Designing a minibinder for a Myxococcota flavodoxin/nitric oxide synthase

The target is a flavodoxin/nitric oxide synthase from Myxococcota, possibly a single domain of it.

Target sequence: MEILLIVGSEMGNAEMVGDLVKDELESLGHTVEMITDGTLEELGLEDRSTLLIVSSTTGLGDIPQNIEPIWEALNEERPDLSHLKYGLVGMGDRNYKDTFCGGPRKWDALLSELGAAPAGEKLYLDATDNPCPDEDAIAWLPSWLEALSSST

Starting binder: SEKEKRKLLKKINLFLSQIWRLVWKEIKRITGSEEALKELRDARKSLMKEAFKEVGMPDYDKYYQQ

A model of the two together, with the target as the first chain:
Amino acid sequence: MEILLIVGSEMGNAEMVGDLVKDELESLGHTVEMITDGTLEELGLEDRSTLLIVSSTTGLGDIPQNIEPIWEALNEERPDLSHLKYGLVGMGDRNYKDTFCGGPRKWDALLSELGAAPAGEKLYLDATDNPCPDEDAIAWLPSWLEALSSST
Amino acid sequence: SEKEKRKLLKKINLFLSQIWRLVWKEIKRITGSEEALKELRDARKSLMKEAFKEVGMPDYDKYYQQ
């Protein structure tokens, strides 16, 4: 299937995870377009069916700067996304307590509010427990892909 | 510029991530100690906090949760 992969990353961890997730999905026969910047219009969401968000979190619990403009445009323009299904891989640190994975959670809340349907489980990765977020994300992909097929 | 400082910190972070990934797996295999693993995590954070200070971006916690 065709997958739009949006990657939010401040220090490169989520970008590394996104790169490896893209490679794994392509090895499974999927077409992946990975986005780390750009405008909402450039995404062409009206022509997409499947979205994957891989995003870290800033220390303030916010969205990484590279994709924040896309999120802000979505929040302002509020297009109907009821044709989209999405998955979520969030990265954070539980020592930040109430702001743990705040960036990815903002994506989840906005996409759902605009009508997009989450498929499968959302993956929230905790840096206090996990030196290998890429391995966890890749291990999660089969269950997400199965959920996408079942929801159709 | 702040953009150049972020690029340098990103390179340092990715380098440390690769090293800590290998060290973490080996220490876990040898000791099985959660205390030793917590010490490794704290050491990595301390190194990144020091890198922020050295490049003139002193507020690590503002910019970096993961």

Every structure and effect described here comes from computational prediction, and none is measured.

Is L9F+W24N, in the binder's first helix, expected to increase affinity for the target?

Result: No; a decrease is expected. Neither the starting binder nor this mutant has a reliable pose, so contacts cannot explain the drop. The starting binder stays as the template, the best design so far.

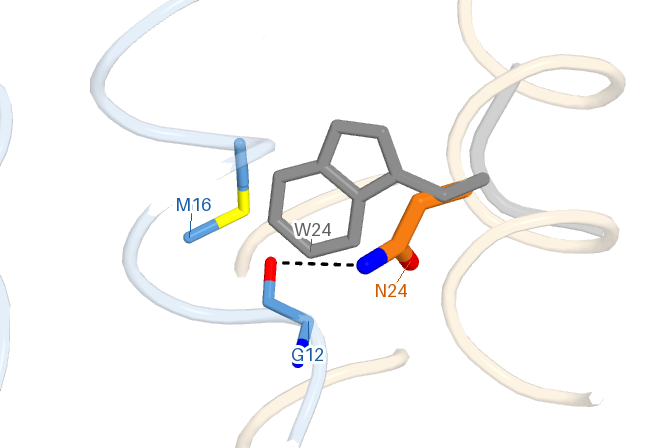
W24N near target G12 and M16, with the old binder laid onto the new pose; close-ups show old side chains in gray, new ones in orange and target residues in blue. Throughout, dashed lines are the polar contacts of just the one model drawn; the description keeps to bonds found in a majority of the models.

Is complex formation favoured or disfavoured by L9K+D61E, in the first helix and the C-terminal loop?

Result: Disfavoured, in the prediction. The binder still finds no convincing placement, and neither mutation can be singled out. Both are dropped.

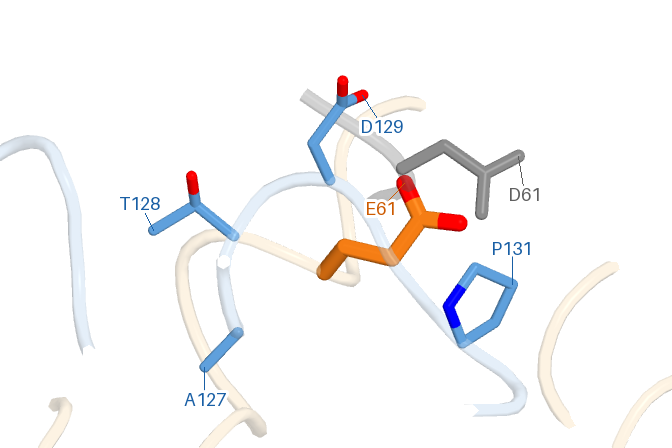
D61E near target A127, T128, D129 and P131, with the old binder laid onto the new pose.

What is the expected effect of R41Y, in the second helix?

Result: It is expected to enhance binding greatly. A well-defined pose appears, with Y41 hydrogen-bonding to target D93 and N95 and resting against D93, A127 and T128. Tyrosine probably suits these loops because it combines a flat packing surface with a polar tip. This mutant becomes the template.

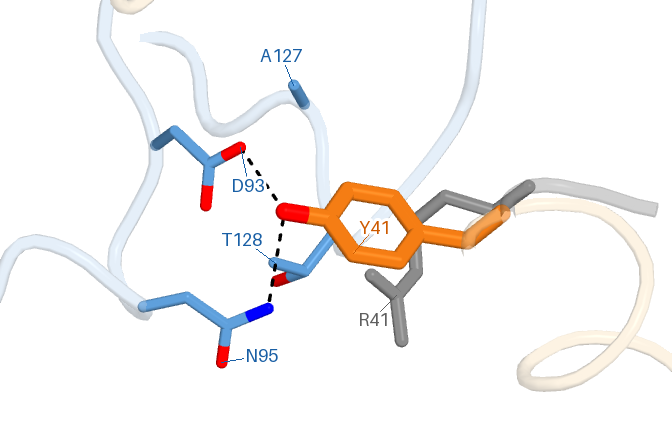
R41Y with target D93, N95, A127 and T128.

Is R6N, in the first helix, bad news for binding?

Result: Yes, predicted binding suffers badly. R6 forms a salt bridge with target E10 and a hydrogen bond with target Q65. Asparagine, shorter and uncharged, holds neither, and binder Q66 also leaves target M91 and G92. Arginine's reach and charge appear to secure the pose, so it stays.

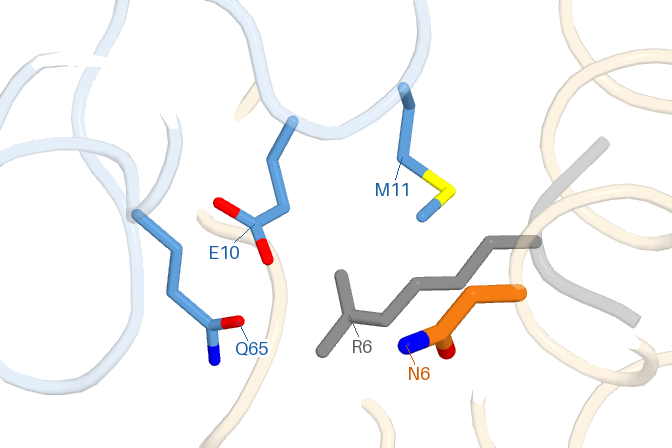
R6N with target E10, M11 and Q65.

Is W20E, also in the first helix, expected to increase affinity?

Result: Yes, an increase is expected. W20 only grazes target P131, whereas E20 packs against it. Binder R21 also reaches P131, and binder L37 meets target T128 and D129, although the hydrogen bonds from Y41 to target N95 and from binder Q65 to target T99 disappear. Removing the bulky ring may let the helices settle closer. W20E joins the template.

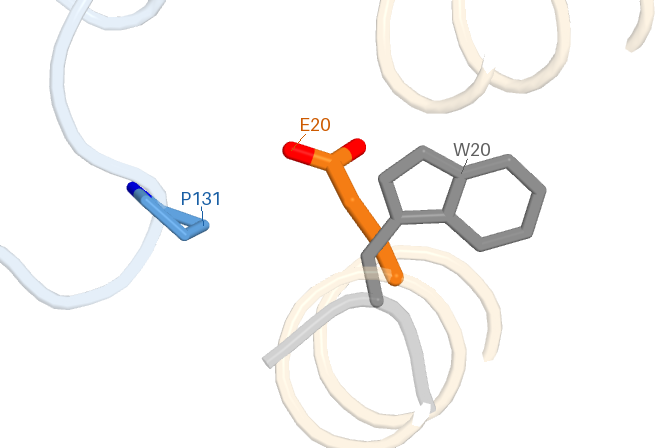
W20E with target P131.

Is complex formation favoured or disfavoured by K62E+Y64F, both in the C-terminal loop?

Result: Strongly disfavoured, by prediction. In the template, K62 shares a backbone hydrogen bond with target G59, while Y64 packs against target M11 and hydrogen-bonds to target N13 and Y96. The mutant has no dependable pose. An acidic target might repel the new glutamate, but the loss of the tyrosine hydroxyl cannot be excluded here. Neither mutation is kept.

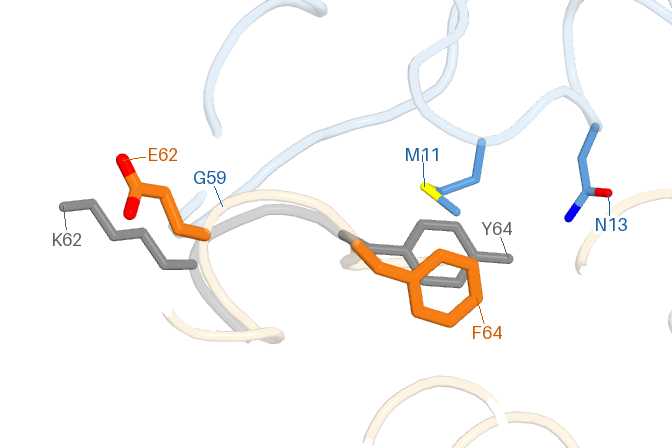
K62E+Y64F with target M11, N13 and G59.

What is the expected effect of L8Y+Q66W, in the first helix and at the C-terminus?

Result: It is expected to enhance binding. Position 8 makes no lasting contact with either side chain. Q66 lies against target M91, G92 and A127; W66 keeps these, adds L125, D126 and P133, and forms a backbone hydrogen bond with target T57. Y41 also regains its bond to target N95. The broad indole plausibly fills this site better, though neither mutation is tried alone. Both enter the template.

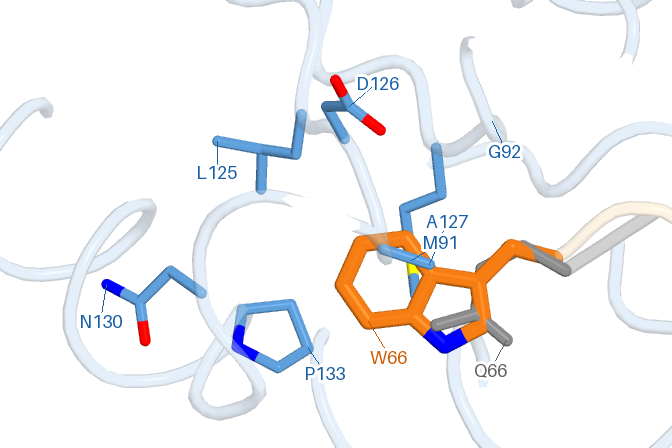
Q66W with target M91, G92, L125, D126, A127, N130 and P133.

Is K10Y, in the first helix, bad news for binding?

Result: Yes, predicted binding falls sharply. K10 runs along target M11 and G12 and ends in a salt bridge with E15. Tyrosine cannot supply that charge, which may be why the pose becomes uncertain. K10 stays.

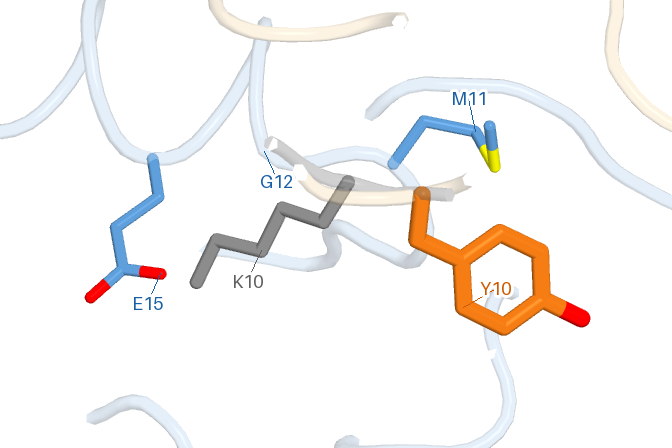
K10Y with target M11, G12 and E15.

Is L9I, one position earlier, expected to increase affinity?

Result: No; a decrease is expected. Both side chains touch target M11, but the mutant loses Y64's packing against target E10 and W66's backbone bond to target T57. Isoleucine branches closer to the backbone and may subtly shift the fit. Leucine is retained.

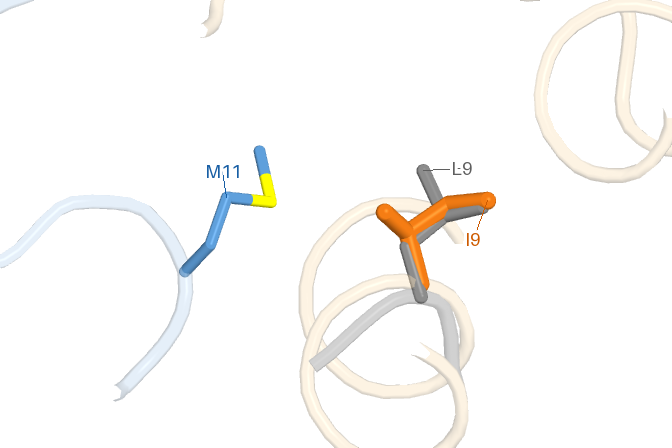
L9I with target M11.

Is complex formation favoured or disfavoured by Y64F alone?

Result: Neither; it is predicted to be about the same. F64 still packs against target E10 and M11, but lacks the hydrogen bonds to target N13 and Y96. Binder W24 gains contact with target C132, and binder Q65 bonds to the backbone of target T58, perhaps compensating. The hydroxyl seems dispensable here, which casts suspicion on K62E in the earlier pair, although that template was different. Y64 stays.

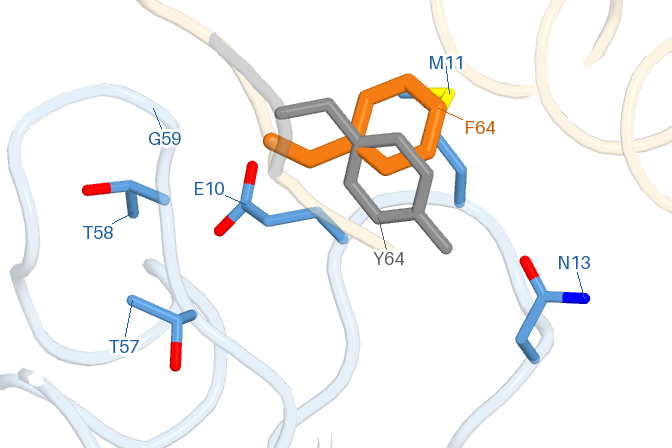
Y64F with target E10, M11, N13, T57, T58 and G59.

What is the expected effect of D61G+Y64F, both in the loop?

Result: It is expected to diminish binding. D61 packs against and hydrogen-bonds to target Y96, while glycine does neither. The loop's contacts rearrange, with K62 exchanging target G59 and L60 for Y96. Since Y64F alone is neutral on this template, D61G is the likely cause, through lost contact or added flexibility. The pair is dropped.

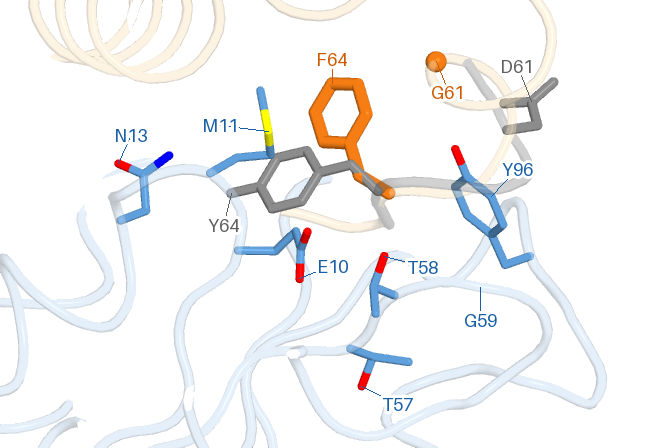
D61G+Y64F with target E10, M11, N13, T57, T58, G59 and Y96.

Is K7E+Y60E, in the first helix and the loop, bad news for binding?

Result: No, the predicted news is neutral. K7 has no persistent contact, Y60 merely brushes target Y96, and neither glutamate engages the target. Some contacts shift at no net cost, including the loss of binder K45's salt bridge to target D93 and binder N13's hydrogen bond to target N13. The template is unchanged.

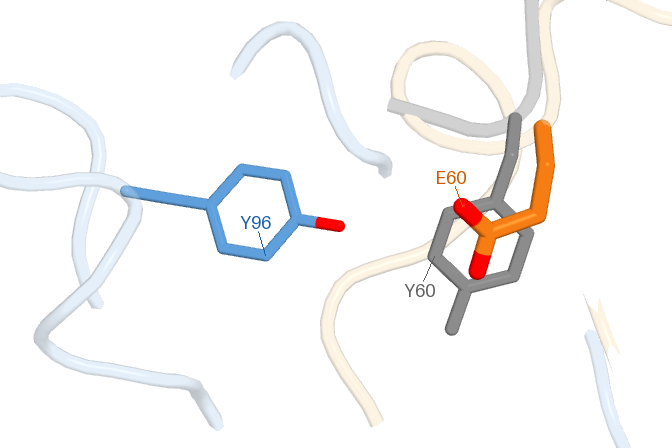
Y60E with target Y96.

Is Y63F, in the loop, expected to increase affinity?

Result: No; little change is expected. Either ring only skims target E10, T58 and G59, so the hydroxyl apparently has little to do. Y63 remains.

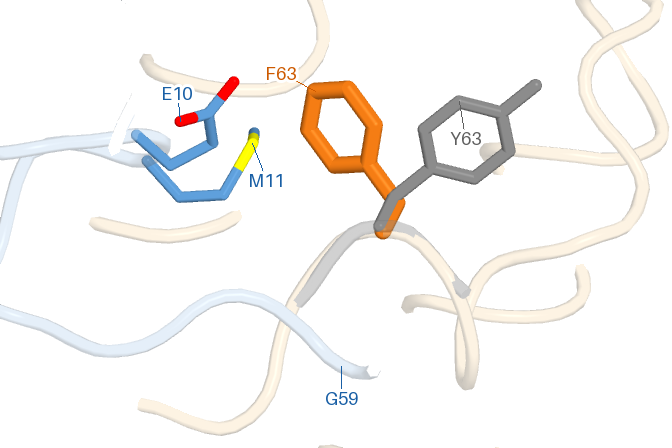
Y63F with target E10, M11 and G59.

Is complex formation favoured or disfavoured by K10L, in the first helix?

Result: Strongly disfavoured in the model. As with tyrosine, no trustworthy pose survives. Both an aromatic and an aliphatic replacement do poorly, suggesting that lysine's charge, paired with target E15, matters beyond its packing against M11 and G12. K10 is kept.

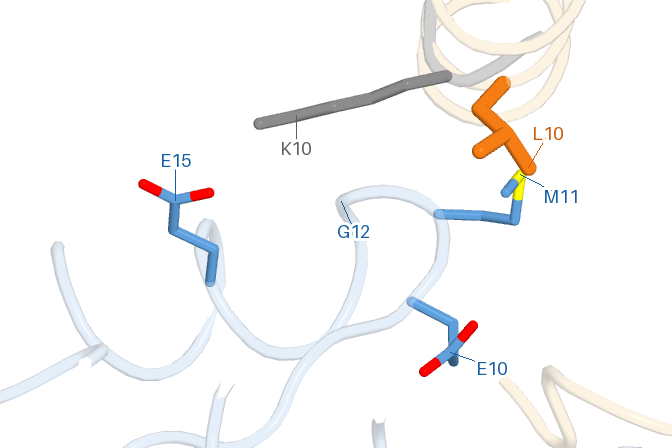
K10L with target E10, M11, G12 and E15, the mutant laid onto the template's pose.

What is the expected effect of Q65M, in the binder's loop?

Result: It is expected to diminish binding. Binder Q65 hydrogen-bonds to the backbones of target T57, D93, T99 and C101, and to the T99 side chain. Methionine still packs against target T57, D93 and Y96 but makes none of these bonds. This pocket appears to need a polar amide, so glutamine stays.

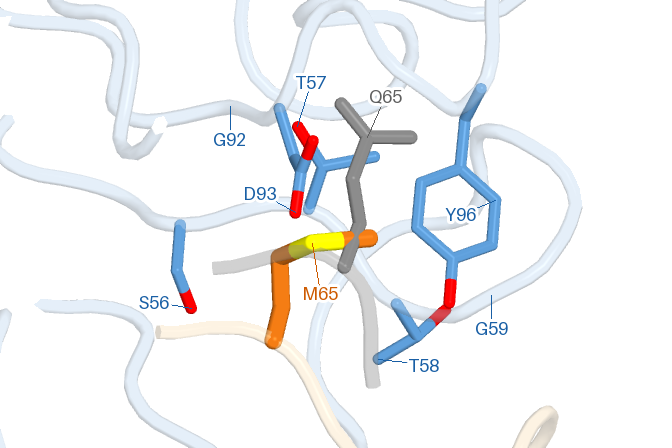
Q65M with target S56, T57, T58, G59, G92, D93 and Y96.

Is N13T, in the binder's first helix, bad news for binding?

Result: Yes, predicted binding suffers heavily. Binder N13 hydrogen-bonds to target N13 and to the backbone of target M11. Threonine, probably too short to reach, keeps only the packing against M11. The bond to M11 may matter more, since K7E+Y60E loses the other without net cost. Asparagine stays.

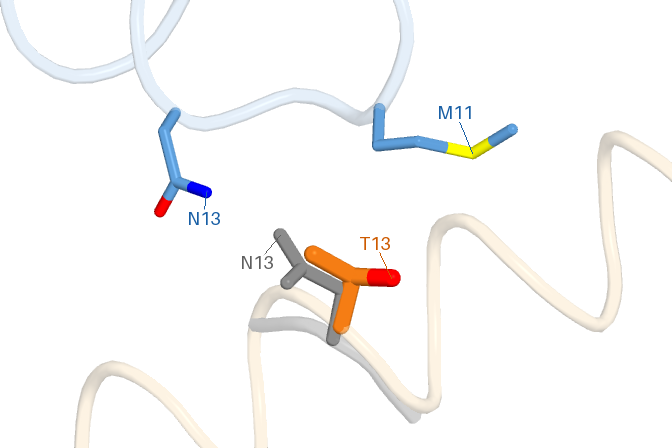
N13T with target M11 and N13.

The best design overall is L8Y+W20E+R41Y+Q66W, which has a confident modelled interface and is predicted to bind far better than the starting binder.

Final binder: SEKEKRKYLKKINLFLSQIERLVWKEIKRITGSEEALKELYDARKSLMKEAFKEVGMPDYDKYYQW

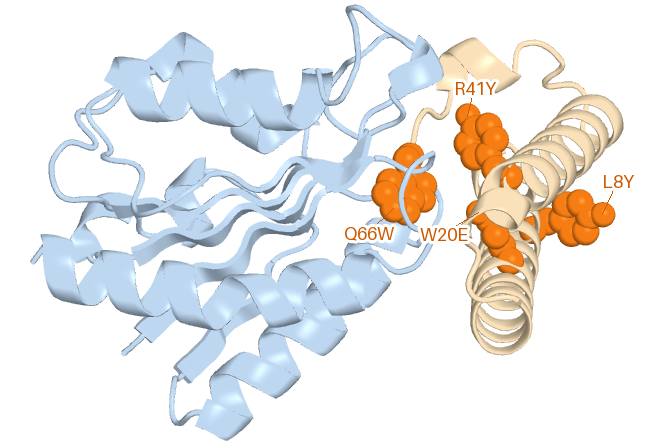
The final complex, with the target pale blue, the binder pale orange and side chains that differ from the start as orange spheres.

The predictions favour a first helix that grips the target's E10 to E15 stretch. It needs positive charges at binder positions 6 and 10 for target E10 and E15, an asparagine at 13 for hydrogen bonding, and leucine over isoleucine at 9. Further along, glutamate at 20 does better than tryptophan beside target P131. In the second helix, tyrosine at 41 links target D93 and N95 with A127 and T128.

In the binder's C-terminal loop, the predictions favour aspartate at 61 against target Y96, glutamine at 65 for the polar pocket and, probably, a large aromatic at 66 between target M91 and P133. Positions 63 and 64 tolerate phenylalanine, and 7 and 60 together tolerate glutamate. The changes to avoid are removing the charge at 6 or 10, replacing the amide at 13 or 65 and, less certainly, placing glycine at 61 or an acid at 62.